# Mutating a minibinder against a Litoribacter CHRD domain protein

The target was a CHRD domain-containing protein from Litoribacter, and the sequence used may represent one domain of it. The binder was an 80-residue minibinder.

Target sequence: MKSLYPLSLLLALFIFSACETDDDPAPEQFEVSYDMVPVDDSGVSGTVTINNDLIRDIYITVQLQGTEAGRSYPLSINNASEHLDWPDVIELNPIDGEGRSETNVTQINGLQTSIEEWLSLDGLVLVHESQDSLQNHLSIGYLGSTDPNVPGGL

Starting binder: QETLIGVRELDDGRLERIYEIPGEDLAELEVTRTVRDGDDERTQTQRFSFDKNNPGALERILELVEKQDERRERRRRRRQ

Co-folded model of the target and the binder:
Amino acid sequence: MKSLYPLSLLLALFIFSACETDDDPAPEQFEVSYDMVPVDDSGVSGTVTINNDLIRDIYITVQLQGTEAGRSYPLSINNASEHLDWPDVIELNPIDGEGRSETNVTQINGLQTSIEEWLSLDGLVLVHESQDSLQNHLSIGYLGSTDPNVPGGL
Amino acid sequence: QETLIGVRELDDGRLERIYEIPGEDLAELEVTRTVRDGDDERTQTQRFSFDKNNPGALERILELVEKQDERRERRRRRRQ
Repeated sequence: MKSLYPLSLLLALFIFSACETDDDPAPEQFEVSYDMVPVDDSGVSGTVTINNDLIRDIYITVQLQGTEAGRSYPLSINNASEHLDWPDVIELNPIDGEGRSETNVTQINGLQTSIEEWLSLDGLVLVHESQDSLQNHLSIGYLGSTDPNVPGGL
Repeated sequence: QETLIGVRELDDGRLERIYEIPGEDLAELEVTRTVRDGDDERTQTQRFSFDKNNPGALERILELVEKQDERRERRRRRRQ
């Protein structure tokens, strides 16, 4: 099977004409998630999620399995987006003792971001072994156009 | 609980699936890319949630996915 999109989903795109044009786009909720895969034999896997809410805040949430209970791990993004003028490394809140992190990324270093930019992000989400061992990664999320079959994703 | 309502398989191993939960406003586009490298086969999976009642939401997400593949192909050509 090559392609089967229901007609009702496509027809919903054409059903209405607006009586007035509104210059301000309505807030729209989007969410993207990626699997996080273990590095070597770490056993650390999970999900990274990027979403906005109705008040237009943007969050990155990581939930892992296989982490040591009560232990915290540094978390970061290596930005590989040639189409975004963002820092090379974006620090996120560390993974907590329950294997979770949530970071409000509405602004990066005082710069406003948009959900569209985050949805288009190319890069790696990296769970680090410790602050003293940042080069040792436990889990990686391959975002956007990065390729898990290429060392470094690029 | 989730219902598969659409499938598209593309060349190069990209598989698009659309899921919904009946009665909910949100649907999900799951994009799976499988790349073979000799004996190894690795998969990237991304899942987009979008509002079914927002005209153009799915179209914008599909455009983003197509641009991701264009960037991925450009990077592949650079490695050659």

The site comprised a strand running from target Phe30 to Asp35, a helix bearing Glu116, Leu119 and Ser120, and several loops, including the stretch from Gly144 to Leu154. The starting binder paired its fourth strand with the target strand and laid its helix alongside, while its first strand met the target's N-terminus. All structures and effects described here were computed by prediction, and none was measured.

1. The first round changed binder isoleucine 5 to phenylalanine, leucine 58 to tryptophan and arginine 75 to histidine. Predicted affinity came out behind that of the starting design, which remained the current lead. Arg75 had formed a salt bridge with target Asp122 and hydrogen bonds to Ser145 and the Ala80 backbone, whereas the shorter, mostly uncharged histidine only rested against Leu154. Trp58 also lost the leucine's contact with target Leu9, and Phe5 made no lasting contact. The broken polar network was a plausible cause, though it was not tested alone.

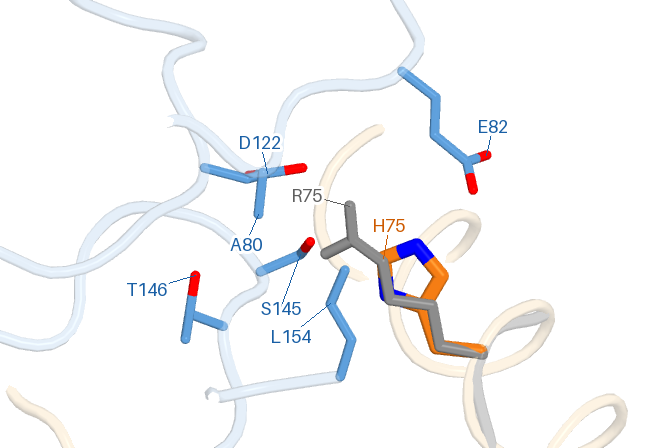
Binder arginine 75 to histidine near target Ala80, Asp122, Ser145 and Leu154, with the old side chain gray, the new one orange and target residues blue. Throughout, dashed lines are the polar contacts of just the one model drawn; the text counts only contacts that most of the models share.

2. Glycine 6 to serine, glutamate 9 to serine and arginine 33 to leucine were entered together; relative to the current lead, predicted binding persisted essentially unchanged, and none was kept. The backbone hydrogen bond from binder residue 9 to target Lys2 disappeared, as did nearby packing on Ser3 and Tyr5. The target's N-terminus therefore seemed to contribute little.

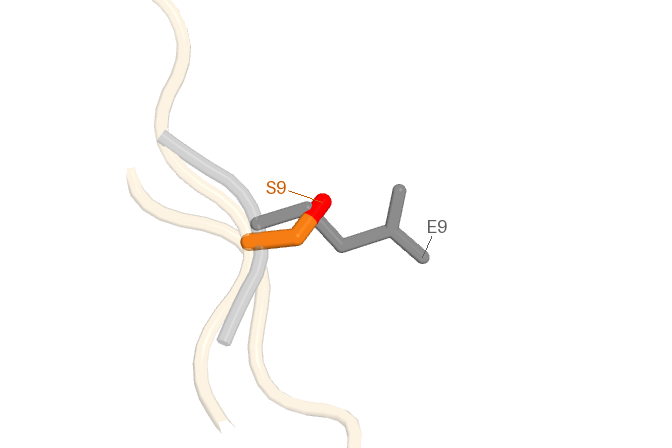
Binder glutamate 9 to serine, with the old binder overlaid on the new pose and no target residue near enough to draw.

3. The complex with the aspartate 51 to proline variant was predicted to bind more tightly, and this design became the current lead. Asp51, at the end of the fourth strand, had had no stable partner. Proline packed against target Glu28 and Phe30, and binder Phe50 and Ala57 also closed on Phe30. A nonpolar ring probably suited this aromatic patch better than a carboxylate close to the acidic Glu28.

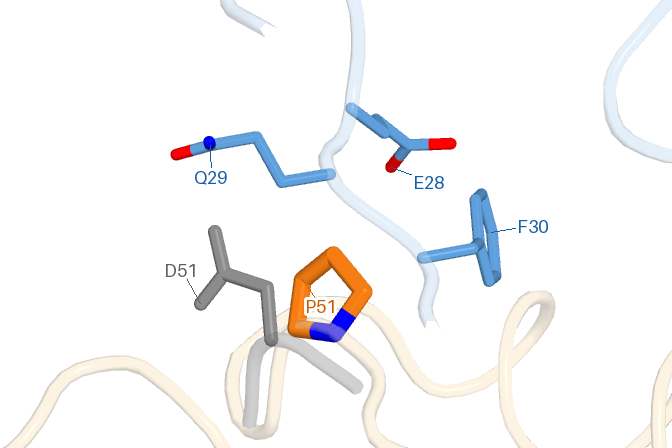
Binder aspartate 51 to proline beside target Glu28, Gln29 and Phe30.

4. The binder with arginine 42 to tryptophan and glutamine 68 to methionine was expected to bind about as avidly as the current lead, which stood. Trp42 gave up a hydrogen bond to the backbone of target Pro148 and lay against Asp147 and Pro148 instead. On the helix, Met68 retained the contact with target Gly144 and added Ser120. The new packing may simply have offset the contacts lost along this loop.

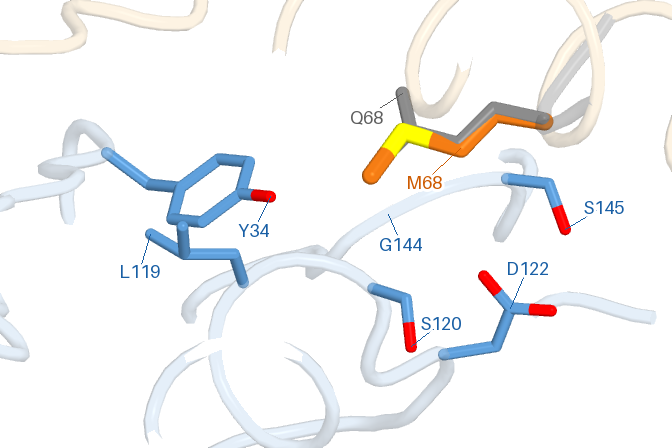
Binder glutamine 68 to methionine among target Tyr34, Leu119, Ser120 and Gly144.

5. Arginine 47 to histidine was combined with glutamine 68 to methionine. Modelled target engagement was comparable to that of the current lead, and the pair was set aside. His47 lost the salt bridge to target Asp35 but preserved the backbone hydrogen bond with Ser33, while Met68 touched Ser120, Gly144 and Ser145. Strand pairing, which uses main-chain atoms, appeared to matter more at position 47 than charge, unless the methionine masked a loss.

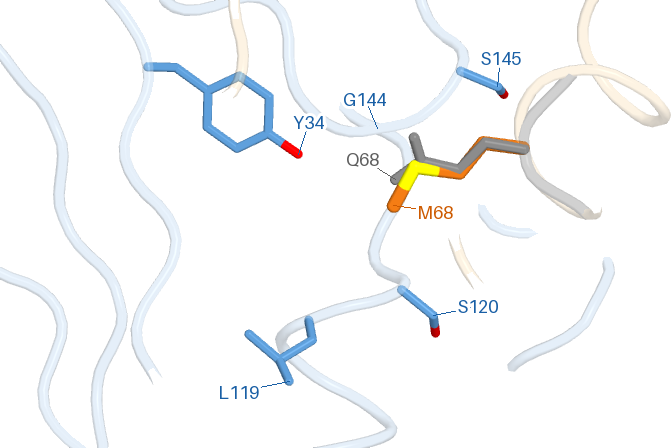
Binder glutamine 68 to methionine near target Ser120, Gly144 and Ser145, with the old binder overlaid on the new pose.

6. With arginine 33 to lysine, predicted binding worsened, and the mutation was dropped. Neither side chain, on the third strand, held a steady contact with the target. Binder Arg72 lost a hydrogen bond to the backbone of target Thr146, but the contacts offered no clear explanation.

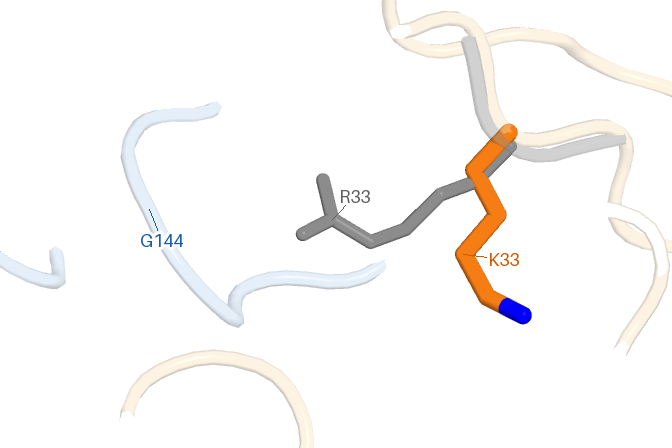
Binder arginine 33 to lysine near target Gly144.

7. The predicted affinity of the variant carrying phenylalanine 50 to tyrosine and alanine 57 to lysine fell behind, so the current lead was retained. Both original residues had packed on target Phe30. Lys57 still did, but Tyr50 no longer engaged the target. Adding a hydroxyl and a long charged side chain may have disturbed a compact nonpolar cluster, although their effects could not be separated.

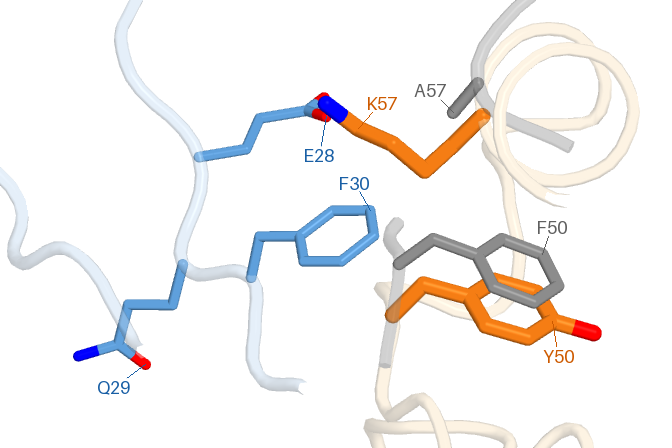
Binder phenylalanine 50 to tyrosine and alanine 57 to lysine around target Glu28, Gln29 and Phe30.

8. Arginine 60 to phenylalanine and leucine 64 to isoleucine, both on the helix, left predicted binding about level with the current lead and were not adopted. Phe60 exchanged salt bridges with target Glu28 and Glu116 for packing on Phe30, Glu116 and Leu119. Ile64 met target Leu119 and Ser120 as leucine had. Position 60 lay between acidic and nonpolar surfaces, and could apparently use either.

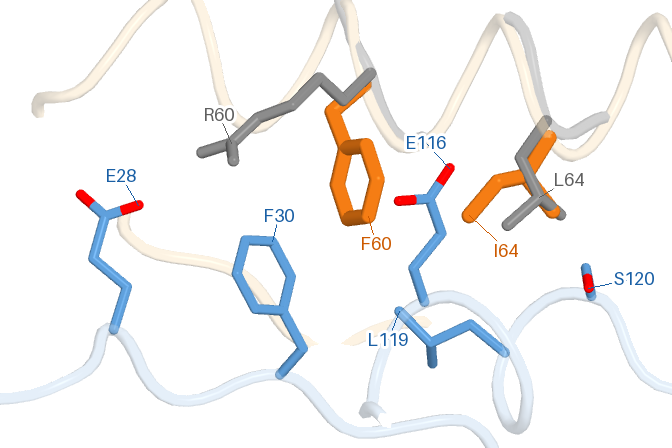
Binder arginine 60 to phenylalanine and leucine 64 to isoleucine facing target Glu28, Phe30, Glu116, Leu119 and Ser120.

9. The complex bearing phenylalanine 50 to glycine and arginine 75 to glutamine was predicted to bind less tightly than the current lead, and both mutations were discarded. Glycine, lacking a side chain, only grazed target Phe30. Gln75 kept the hydrogen bond to target Ser145 but lost Ala80, Asp122 and Leu154. Either change could have been responsible, since each position had already featured in an unfavorable combination.

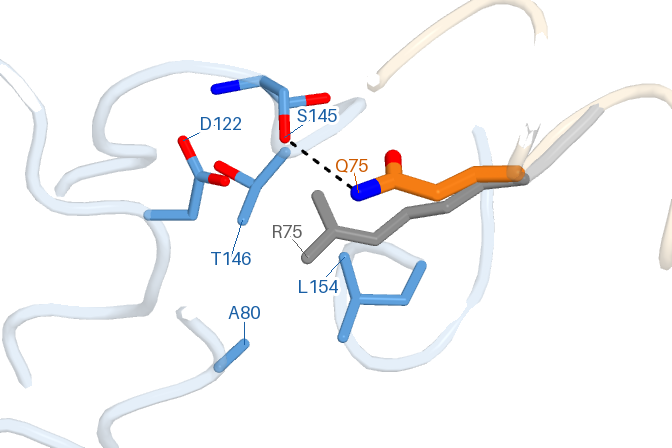
Binder arginine 75 to glutamine near target Ala80, Asp122, Ser145 and Leu154.

10. The binder with valine 35 to isoleucine and phenylalanine 48 to valine was expected to bind far less avidly, and the current lead stayed in place. Phe48 had spanned target Val32 and Leu119, joining the strand and helix portions of the site, but valine reached only Val32. Ile35 lost the packing on target Asn149, and binder Gln44 lost hydrogen bonds to the Gly144 and Thr146 backbones. Removing a large hydrophobic side chain from the middle of the interface was the likelier cause, though this was not isolated.

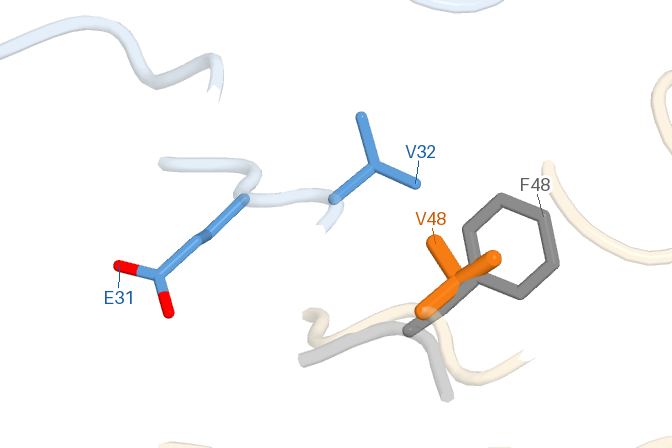
Binder phenylalanine 48 to valine beside target Glu31 and Val32, with the old binder overlaid on the new pose.

11. Valine 35 to tyrosine and serine 49 to lysine improved modelled target engagement, and both passed into the current lead. Where valine had only touched target Asn149, Tyr35 packed on Asp147 and Pro148 and formed a backbone hydrogen bond to Asn149. Lys49 preserved the backbone pairing with target Glu31 and added packing and a salt bridge to it. A long cationic side chain suited that acidic neighbor across the strand pair, but the credit belonged to the two mutations jointly.

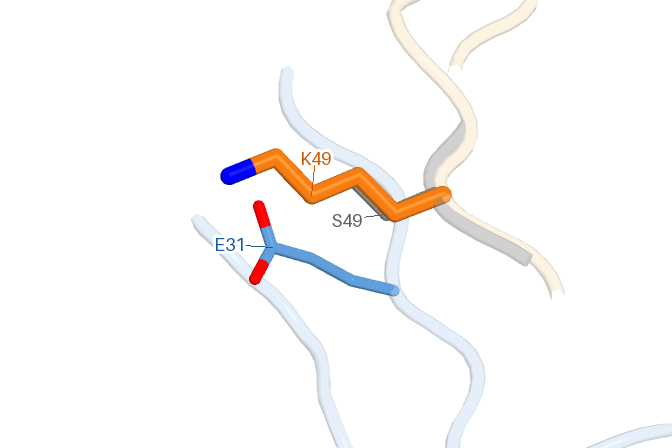
Binder serine 49 to lysine opposite target Glu31.

12. With leucine 26 to histidine, predicted binding held, and the current lead was unchanged. Leu26, on the third strand, had just brushed target Gln29, whereas histidine packed on it and hydrogen-bonded to its backbone. An exposed hydrogen bond largely replaces one made to water, which may explain the lack of benefit.

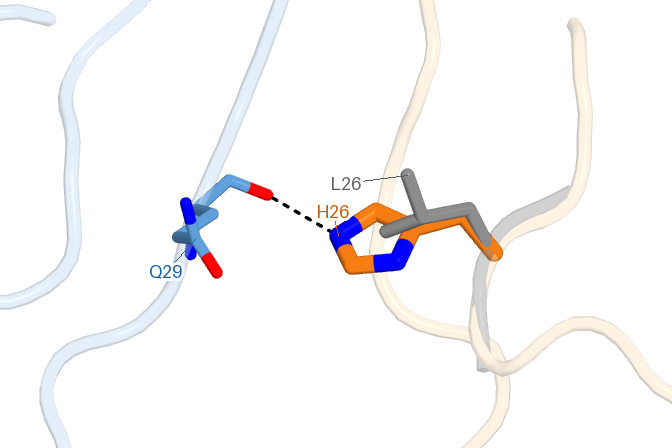
Binder leucine 26 to histidine beside target Gln29, with the old binder overlaid on the new pose.

13. The predicted affinity of the variant with glutamine 46 to tryptophan and arginine 79 to tryptophan came out behind the current lead, and it was not carried forward. Trp46 still packed on target Tyr34 but lacked the glutamine's hydrogen bond. Near the end of the helix, Trp79 kept target Val150 but lost both the packing and the backbone hydrogen bond with Leu154. The rigid rings may have fitted less well than the flexible side chains they replaced.

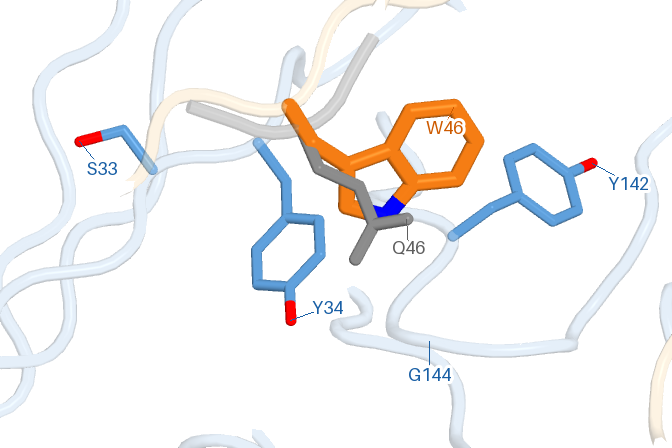
Binder glutamine 46 to tryptophan among target Ser33, Tyr34, Tyr142 and Gly144.

14. Glutamine 46 to isoleucine and leucine 64 to methionine were entered next; predicted binding stayed close to that of the current lead, which was kept. Ile46 packed on target Tyr34 without a hydrogen bond, and Met64 maintained the contacts with Leu119 and Ser120. The bond to Tyr34 thus looked dispensable, pointing to tryptophan's bulk or the loss of Arg79 as the problem in the previous round.

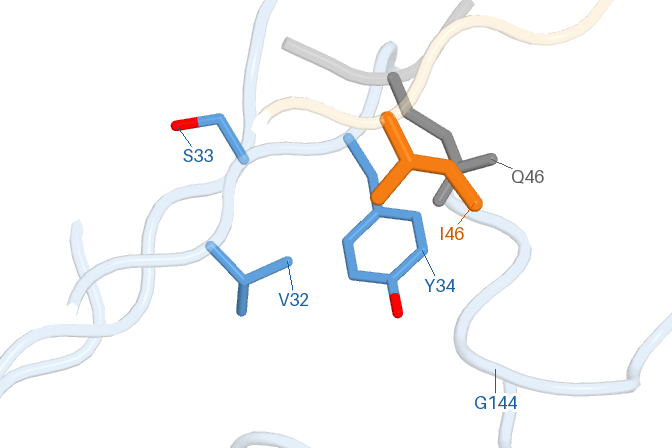
Binder glutamine 46 to isoleucine near target Val32, Ser33, Tyr34 and Gly144.

15. The complex with valine 7 to glutamate, leucine 29 to alanine and leucine 64 to isoleucine was predicted to bind more tightly, and all three mutations joined the current lead. Binder positions 7 and 29 had no stable target contact before or after, and Ile64 kept target Leu119 while losing Ser120. Elsewhere, binder Arg14 gained a salt bridge to target Asp147, although binder Asp12 also approached that like charge, and Tyr35 shifted its packing to Asn149. The contacts did not readily explain the gain, particularly as Ile64 had been part of a neutral pair in round 8.

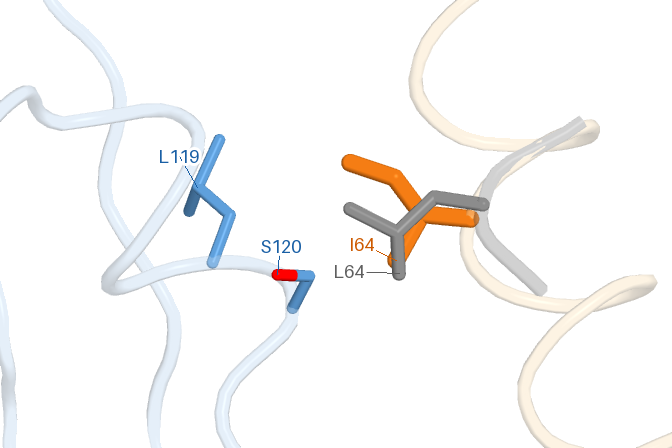
Binder leucine 64 to isoleucine against target Leu119 and Ser120.

16. The binder with asparagine 54 to aspartate and arginine 60 to tyrosine was expected to bind about as avidly as the current lead, and neither mutation was retained. In the loop before the helix, Asp54 replaced a hydrogen bond to target Glu28 with a close approach of like charges. Tyr60 traded the salt bridge with target Glu116 for packing on Phe30. As in round 8, an aromatic ring seemed an adequate substitute at position 60.

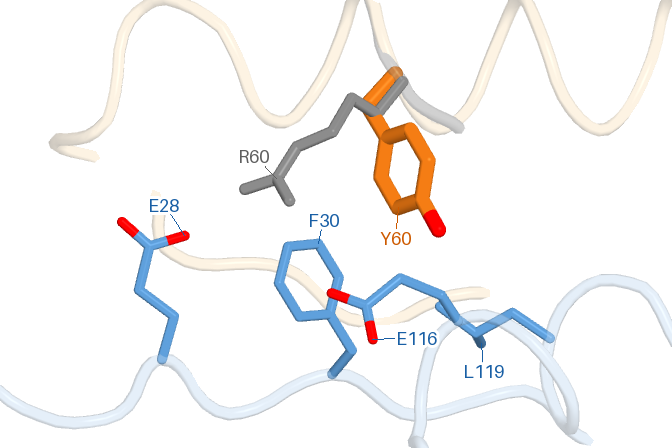
Binder arginine 60 to tyrosine near target Glu28, Phe30, Glu116 and Leu119.

17. Tyrosine 35 to histidine gave modelled target engagement comparable to the current lead, and the tyrosine was kept. His35 lost the packing on target Asn149 and found no lasting replacement. That contact therefore appeared unimportant in this design, which indirectly strengthened the case for Phe48 in round 10 and Lys49 in round 11.

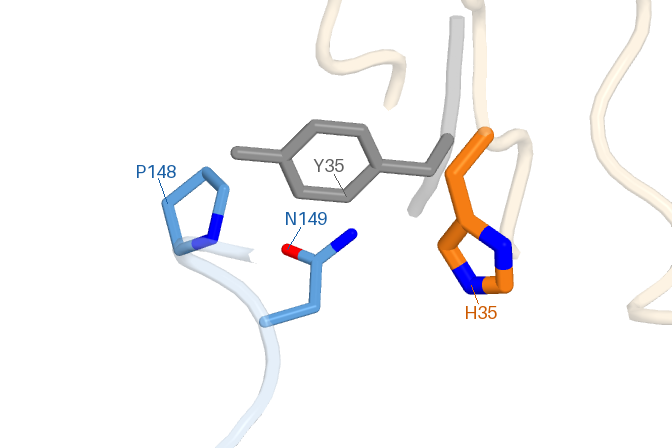
Binder tyrosine 35 to histidine near target Pro148 and Asn149.

The best design overall was the one from round 15. It carried valine 7 to glutamate, leucine 29 to alanine, valine 35 to tyrosine, serine 49 to lysine, aspartate 51 to proline and leucine 64 to isoleucine. It was predicted to bind far better than the starting design, and its interface was modelled with confidence.

Final binder: QETLIGERELDDGRLERIYEIPGEDLAEAEVTRTYRDGDDERTQTQRFKFPKNNPGALERILEIVEKQDERRERRRRRRQ

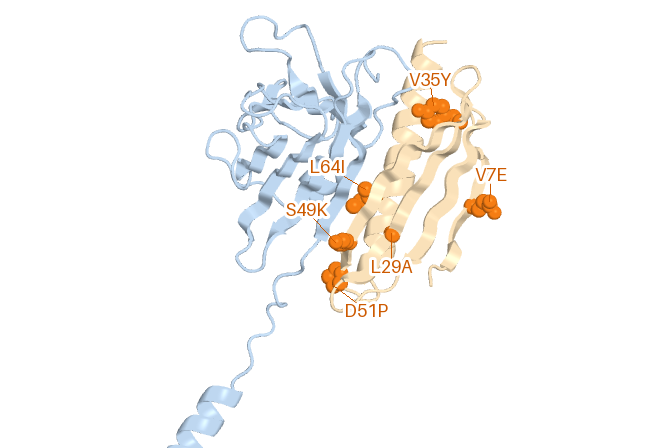
The whole final complex, with the target pale blue, the binder pale orange and the side chains that differ from the start as orange spheres.

Taken together, the predictions favored a binder that paired its strand with target Glu31 and Ser33 through positions 49 and 47, and covered the neighboring hydrophobic surface. That meant a large nonpolar side chain at 48 against target Val32, and Phe50, Pro51, Ala57 and Ile61 around target Phe30. Proline 51 was the only gain traced to a single mutation. A medium-sized hydrophobic residue at 64 suited target Leu119.

Around this core, the predictions favored long cationic side chains facing the target's acids: Lys49 at Glu31, Arg71 and Arg75 at Asp122, and Arg78 at Glu82, although positions 71 and 78 were never varied. Binder positions 26, 35, 42, 47, 54, 60 and 68 tolerated some substitution, but extra contacts there did not reliably improve predicted binding. The changes to avoid, mostly inferred from combined mutations, were shrinking Phe48, replacing Phe50 or Arg75, putting lysine at 57, and placing tryptophan at 46 and 79. Lysine at 33 was also disfavored, for no evident structural reason.